# Shaping a minibinder against a pseudomurein-binding protein

A methionine sits in a loop at the edge of a mostly helical site on the pseudomurein-binding protein of Methanosphaera. Beside it runs a nonpolar strip rich in isoleucine, bordered by polar and charged side chains. This surface is the target for a ranked series of variants of a 66-residue, three-helix minibinder. The structures and binding effects described here are all computed, not measured.

Target sequence: MKIKKEVKKELTKEEYSDFIKKVISINEKQKSMPSYVMIDDVKIYKNEYIEAIENVNKFILENGRHPETITIYVKRRRK

Starting binder sequence: SRREYIRIFERALERNLKRLRAAGDVRLFNAFMRARRAFEDYKKSGSRDAFIYFAALILSAEIQSQ

Structure prediction before any mutation:
Amino acid sequence: MKIKKEVKKELTKEEYSDFIKKVISINEKQKSMPSYVMIDDVKIYKNEYIEAIENVNKFILENGRHPETITIYVKRRRK
Amino acid sequence: SRREYIRIFERALERNLKRLRAAGDVRLFNAFMRARRAFEDYKKSGSRDAFIYFAALILSAEIQSQ
Repeated sequence: MKIKKEVKKELTKEEYSDFIKKVISINEKQKSMPSYVMIDDVKIYKNEYIEAIENVNKFILENGRHPETITIYVKRRRK
Repeated sequence: SRREYIRIFERALERNLKRLRAAGDVRLFNAFMRARRAFEDYKKSGSRDAFIYFAALILSAEIQSQ
């Protein structure tokens, strides 16, 4: 509950567009969501990219436009 | 609410499918139809993974349409 969010990476619109396409492509190829994706040699784990995708959707819902940048936060693995 | 959040994406999906069919844009129409199929799969399973895949497809198609 008192978790400070640590930034893992900040992406421009073009970068998160490419990242989303990558997630889609891998899911379609292997029939499951990837456990991680690579962005500029940084590993973005599943719980991290899921939150990022949800945040983009939330931004669009609230603002009626695509965000210019998004932030991917570090998330620790646990149940 | 989650239902309202999902309904907004469903409405956007249907609006885009109608517009793209009228325009004859086969490539984008098929992109949104893929998202529609993913949404139907999500409705059956209710899984977060299925919804996120659908959300990713919608976002990718909307970005492509700009």

The binder's third helix lays I52, A56, L57 and L59 along the strip, while its first helix reaches target N57 and L61. Each candidate is made from, and compared with, the parent sequence, meaning the best design up to that point.

## The third helix

Would the binder bind better or worse after R48L?

Prediction: Much worse. Binder R48, early in the third helix, forms a salt bridge with target E54. Leucine has no charge to offer the glutamate, and the candidate cannot be placed reliably on the target. The lost pairing is a plausible cause, though there is no dependable structure to confirm it. R48 stays.

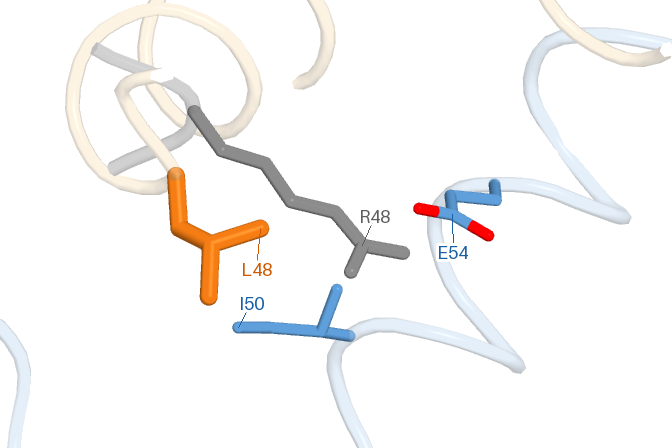
R48L near target I50 and E54, with the old side chain in gray, the new one in orange and target residues in blue. These views use one predicted model apiece and draw its polar contacts as dashes; the description keeps to bonds found in a majority of the models.

True or false: with I63F, the binder no longer binds as well as the parent sequence?

Prediction: True, it binds less well. Binder I63, near the far end of the same helix, rests against target S17, and so does the phenylalanine. The contacts do not explain the decline, although a bulky, flat ring may fit here less comfortably. Isoleucine is kept.

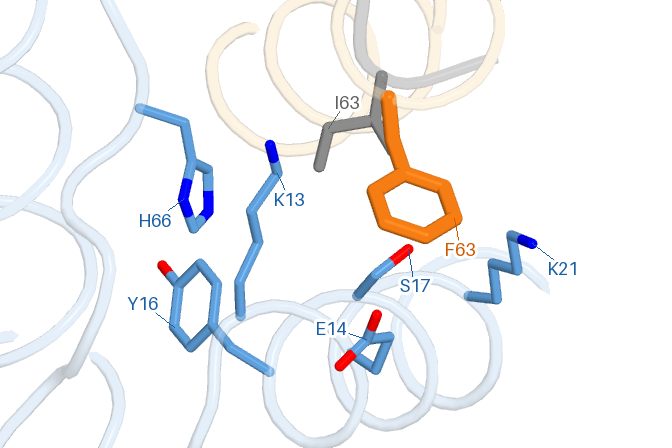
I63F with target K13, Y16, S17 and H66 among its neighbors.

Where does A56G belong: stronger binder, weaker binder or no change?

Prediction: A far weaker binder. The methyl group of binder A56 meets target I24 in the middle of the interface. With glycine, no trustworthy bound arrangement emerges. Glycine removes that nonpolar contact and also tends to loosen helices, so either effect could be responsible. The parent sequence keeps A56.

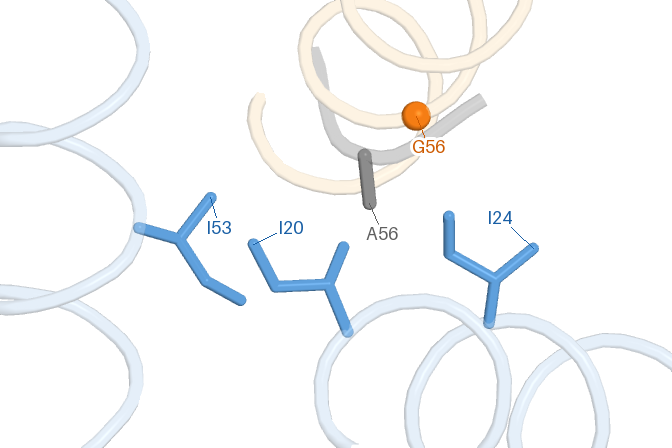
A56G beside target I20, I24 and I53.

What happens to binding when the binder carries Y53H?

Prediction: Binding probably deteriorates sharply. Binder Y53 lies against target I24, N27 and E28 and makes a hydrogen bond to E28. Histidine is shorter and more polar, and presumably cannot supply the same surface and reach. The candidate's position on the target becomes uncertain, and it is set aside.

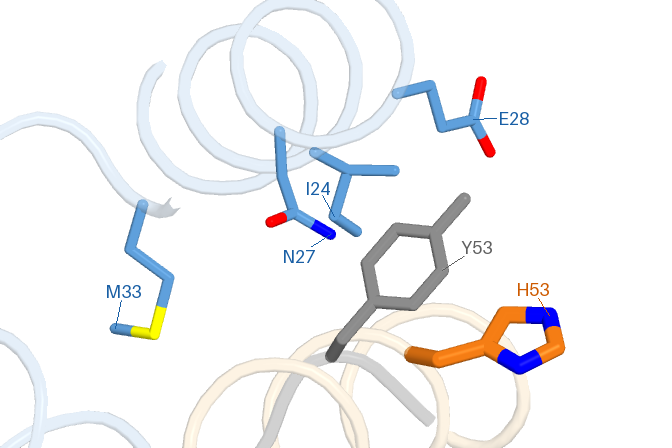
Y53H among target I24, N27, E28 and M33.

## The flanks and the first helix

Is binding better or worse after I58F?

Prediction: Better. Binder position 58 lies on the third helix, but neither the isoleucine nor the new phenylalanine touches the target consistently, so direct contacts do not account for the gain. The larger ring might improve the binder's own packing. I58F enters the parent sequence.

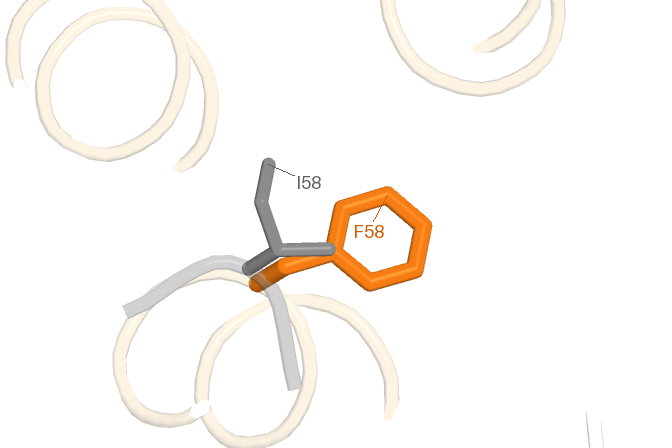
I58F on the binder, with no target residue close enough to be drawn.

True or false: R34N leaves the binder with a weaker hold on the target?

Prediction: False; it binds about as well. Binder R34 reaches from the second helix to form a salt bridge with target E28, whereas the shorter, neutral asparagine makes no lasting contact. Exposed salt bridges often contribute little because water competes for both charges, which may be the case here. With nothing gained, R34 remains.

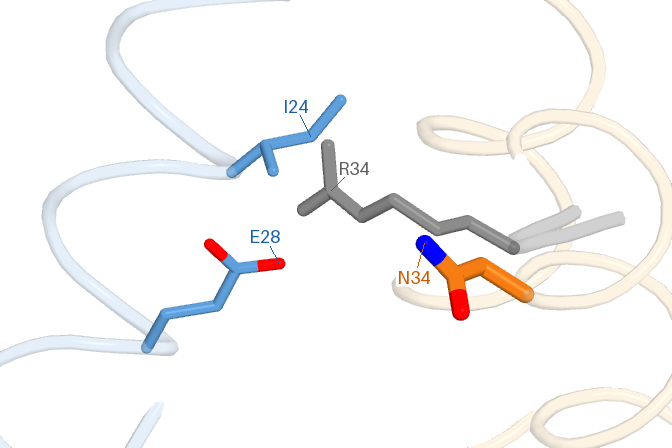
R34N shown with target I24 and E28.

Which bin fits I8R: stronger binder, weaker binder or no change?

Prediction: Stronger binder. In the first helix, binder I8 leans on target L61, and arginine preserves that contact. Its long carbon chain can cover a leucine while its charged tip stays in water, which may suit the rim of the site. Elsewhere, binder Y5 gains a hydrogen bond to the backbone of target E54 and contact with target K58, while binder R48 loses its salt bridge to E54. I8R is carried forward.

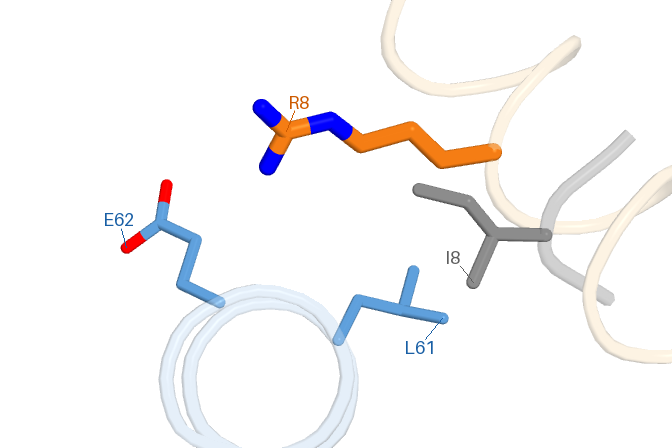
I8R next to target L61 and E62.

What happens to binding when R34N is made in this new parent sequence?

Prediction: Binding probably stays level. The salt bridge from binder R34 to target E28 again disappears, and asparagine puts nothing steady in its place. The same result in a different background strengthens the inference that this bridge is dispensable. The substitution is not adopted.

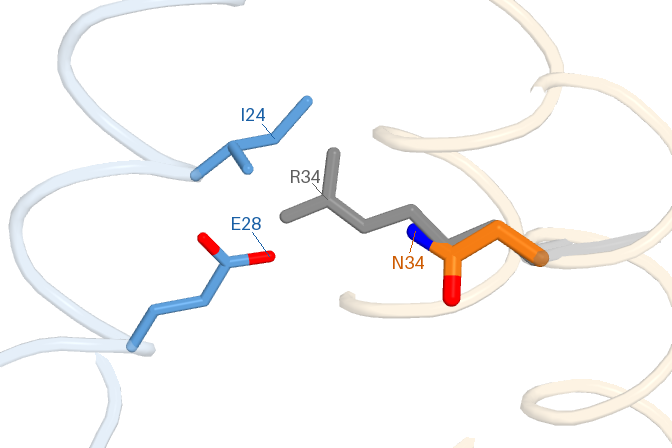
R34N in the binder carrying R8, near target I24 and E28.

Would Y5D/F9D make the binder bind better or worse?

Prediction: Neither, it should be similar. Both first-helix rings become small acidic side chains that still touch target L61. Binder D5 gives up the tyrosine's contact with target K58 and its hydrogen bond to the E54 backbone, while binder D9 hydrogen-bonds to target N57, which phenylalanine merely rests against.

On the third helix, R48 regains target E54 and I52 reaches target I53, but A55 loses a backbone hydrogen bond to target N57 and I63 leaves target Y16. Gains and losses may cancel. The parent sequence is unchanged.

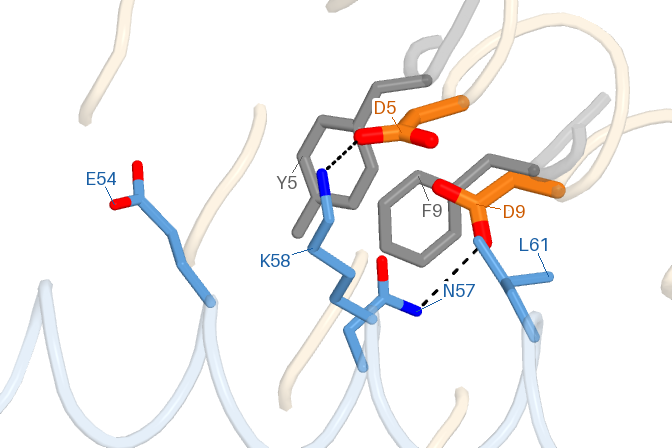
Y5D/F9D facing target E54, N57, K58 and L61.

## The nonpolar strip and its borders

True or false: with Y53I/Q66L, the binder falls short of the parent sequence?

Prediction: True, it binds less well. Isoleucine at binder position 53 touches target N27 and M33 but abandons E28, hydrogen bond included. At the binder's tail, leucine stays against target H66 yet cannot make the glutamine's hydrogen bonds to target K13 and H66. Binder I63 also loses target Y16, although binder R48 recovers its salt bridge. The missing polar contacts may matter, but neither substitution can be blamed alone, and both are dropped.

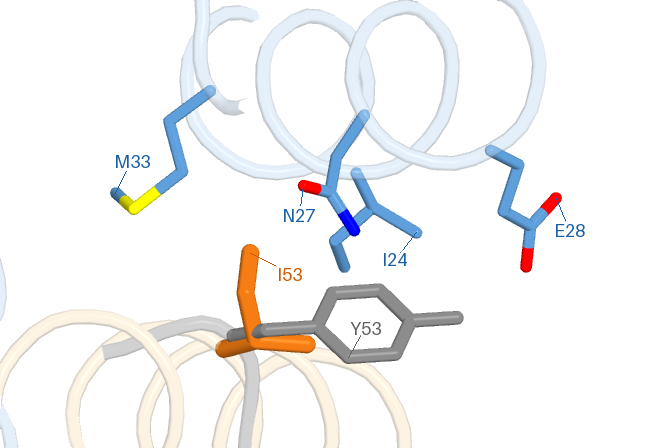
Y53I surrounded by target I24, N27, E28 and M33.

How does Y53H sort in the current parent sequence: stronger binder, weaker binder or no change?

Prediction: Weaker binder. This time the histidine has a defined position and hydrogen-bonds to target N27. It lacks the tyrosine's snug fit against target N27 and E28 and its hydrogen bond to E28. One polar contact is apparently no substitute for the other when the packing goes too, so binder Y53 stays.

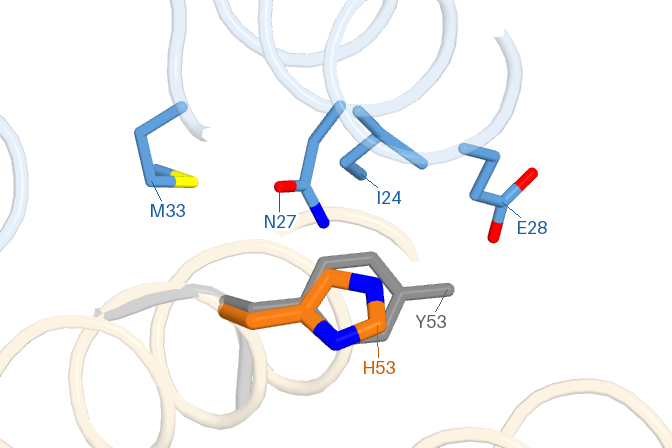
Y53H in the binder carrying R8 and F58, with target I24, N27, E28 and M33.

What becomes of binding when the binder carries L59I/E62I?

Prediction: Binding probably improves. Binder L59 contacts target I20 and V56, and isoleucine keeps these while adding target I53, N57 and I60. Binder E62 only grazes target I60 and H66, whereas I62 settles onto I60, giving that nonpolar side chain a partner of its own kind.

Binder R48, I52 and Y53 also pick up target E54, I53 and M33, respectively. Meanwhile binder Y5 lets go of target E54 and K58, and binder A55 loses its backbone hydrogen bond to target N57. Fuller coverage of the strip is a likely explanation, but the credit belongs to the pair, and both join the parent sequence.

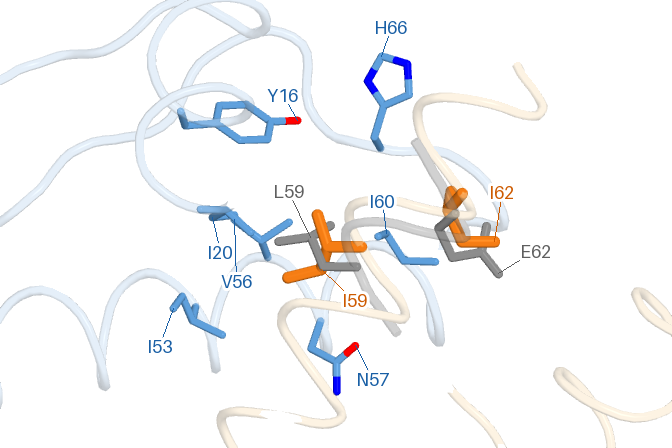
L59I/E62I with target residues including I20, I53, V56, N57 and I60.

Does the binder fare better or worse after I63T?

Prediction: Worse, apparently. Binder I63 now nestles among target Y16, S17 and H66. The smaller, polar threonine trades this packing for a hydrogen bond to H66. Nearby, binder I62 gains contact with target H66 and binder F58 loses one it has acquired with target I60. Nonpolar bulk seems more useful here than a hydroxyl, and I63 is retained.

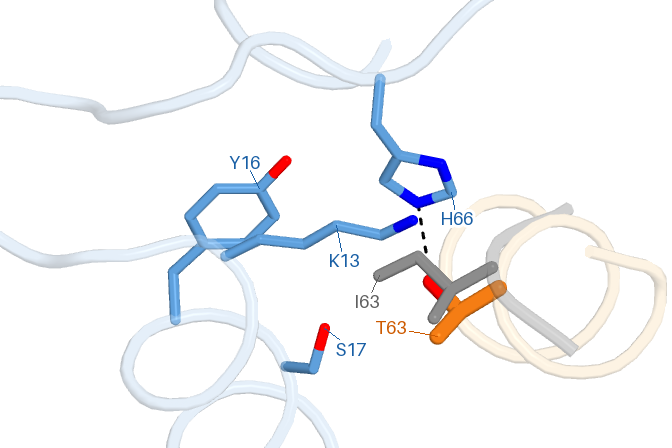
I63T amid target K13, Y16, S17 and H66.

True or false: F58S/S60Q weakens binding relative to the parent sequence?

Prediction: True. Serine at binder position 58 gives up the ring's contact with target I60 and only brushes target N57. Binder S60 scarcely reaches target K21 and I24, while the longer glutamine lies against I24. Binder R8 also loses a hydrogen bond to the backbone of target L61, and binder I63 parts from target Y16. The earlier gain from I58F makes the missing ring a suspect, but the pair leaves the effect of S60Q unresolved. Neither is kept.

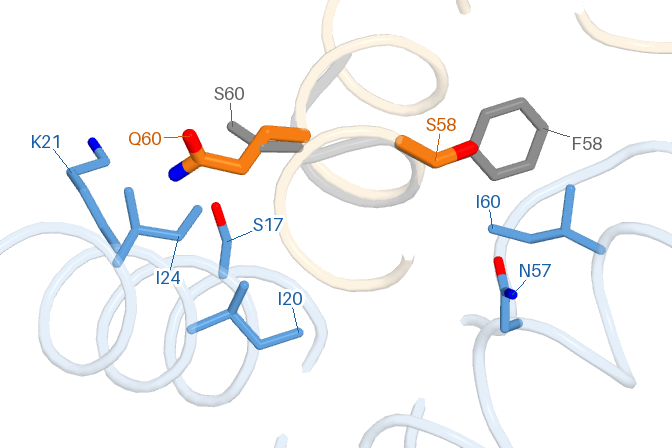
F58S/S60Q with target residues including K21, I24, N57 and I60.

Does R27K/I63F count as a stronger binder, a weaker binder or no change?

Prediction: Weaker binder. Position 27, on the binder's second helix, has no persistent target contact as arginine or lysine. Phenylalanine at binder position 63 keeps target S17 and H66 but exchanges target Y16 for K13. Since I63F alone is also unfavorable in the starting design, the ring is the likelier cause. The parent sequence stands.

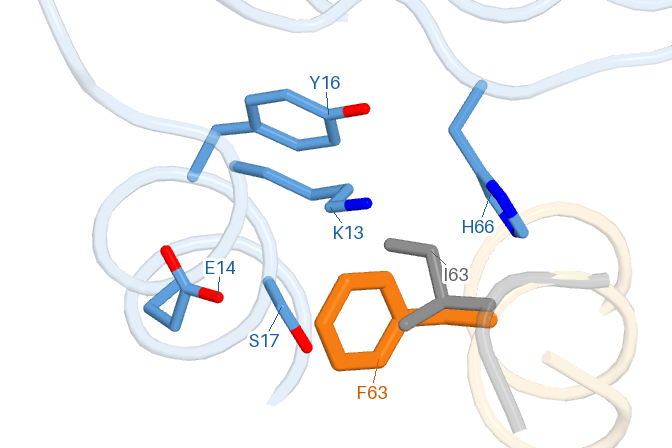
I63F near target K13, E14, Y16, S17 and H66.

What does L57A do to binding?

Prediction: Binding probably deteriorates. Binder L57 covers target I24, which the short alanine can hardly reach. Binder Y53 gains contact with I24 and loses target M33, a shift that apparently does not compensate. This part of the strip seems to need a larger nonpolar partner, and leucine stays.

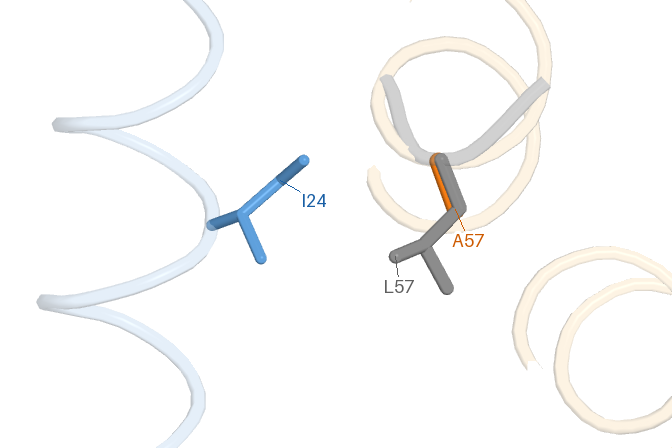
L57A opposite target I24.

## The first helix at the polar rim

Would binding be better or worse with F9S?

Prediction: Better. Binder F9 lies across target N57 and L61, and serine replaces that packing with a hydrogen bond to N57. Along the same helix, binder R2 gains a salt bridge with target E54, and binder Y5 hydrogen-bonds to target N57 and meets K58. Binder Y53 and F58 lose their respective contacts with target M33 and I60.

A small polar residue may let the first helix engage the rim more fully. Aspartate here also bonds to target N57 without an overall gain, but that candidate adds negative charge and lacks Y5. F9S is carried forward.

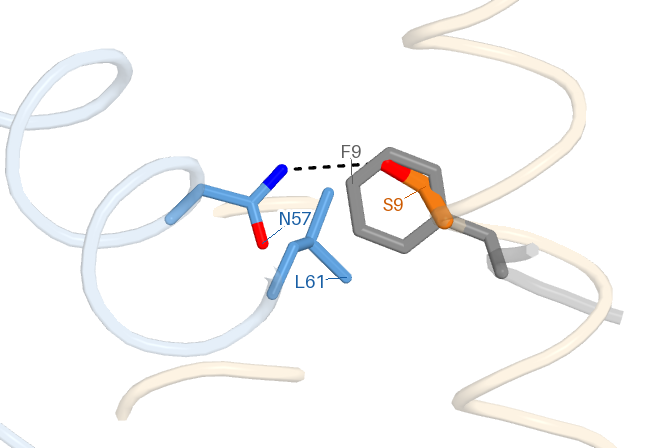
F9S beside target N57 and L61.

## The whole interface

The best design overall carries I8R/F9S/I58F/L59I/E62I. It is predicted to bind far better than the starting design, and its interface is modeled with confidence.

Final binder sequence: SRREYIRRSERALERNLKRLRAAGDVRLFNAFMRARRAFEDYKKSGSRDAFIYFAALFISAIIQSQ

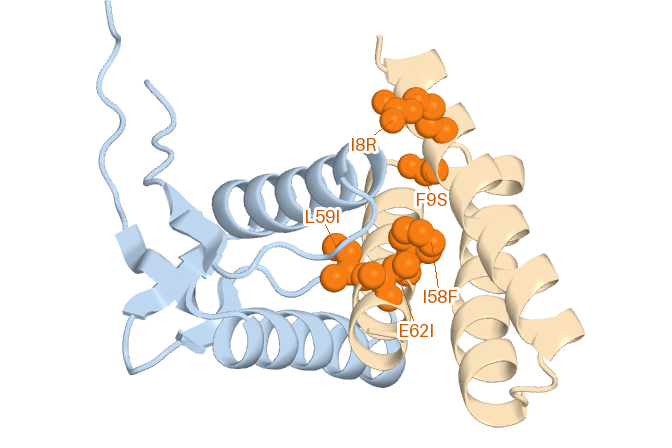
The final complex, with the target in pale blue, the binder in pale orange and side chains that differ from the start as orange spheres.

The predictions favor a binder whose third helix covers the target's nonpolar strip with aliphatic side chains. Binder I52 sits by target M33 and I50, and binder A56 and L57 meet target I24. Binder I59 and I62, favored as a pair, converge on target I60, and binder I63 fits among target Y16, S17 and H66. Phenylalanine is preferred at binder position 58, although it has no steady target contact in the final model.

Around the strip, the predictions favor polar partners: tyrosine at binder position 53 for target E28, arginine at 48 near target E54, arginine at 8 over target L61, and a small serine at 9 for target N57. The salt bridge from binder R34 appears optional. The binder changes to avoid, on this computed evidence, are leucine at 48, histidine at 53, smaller side chains at 56 or 57, and either an aromatic ring or a small polar residue at 63.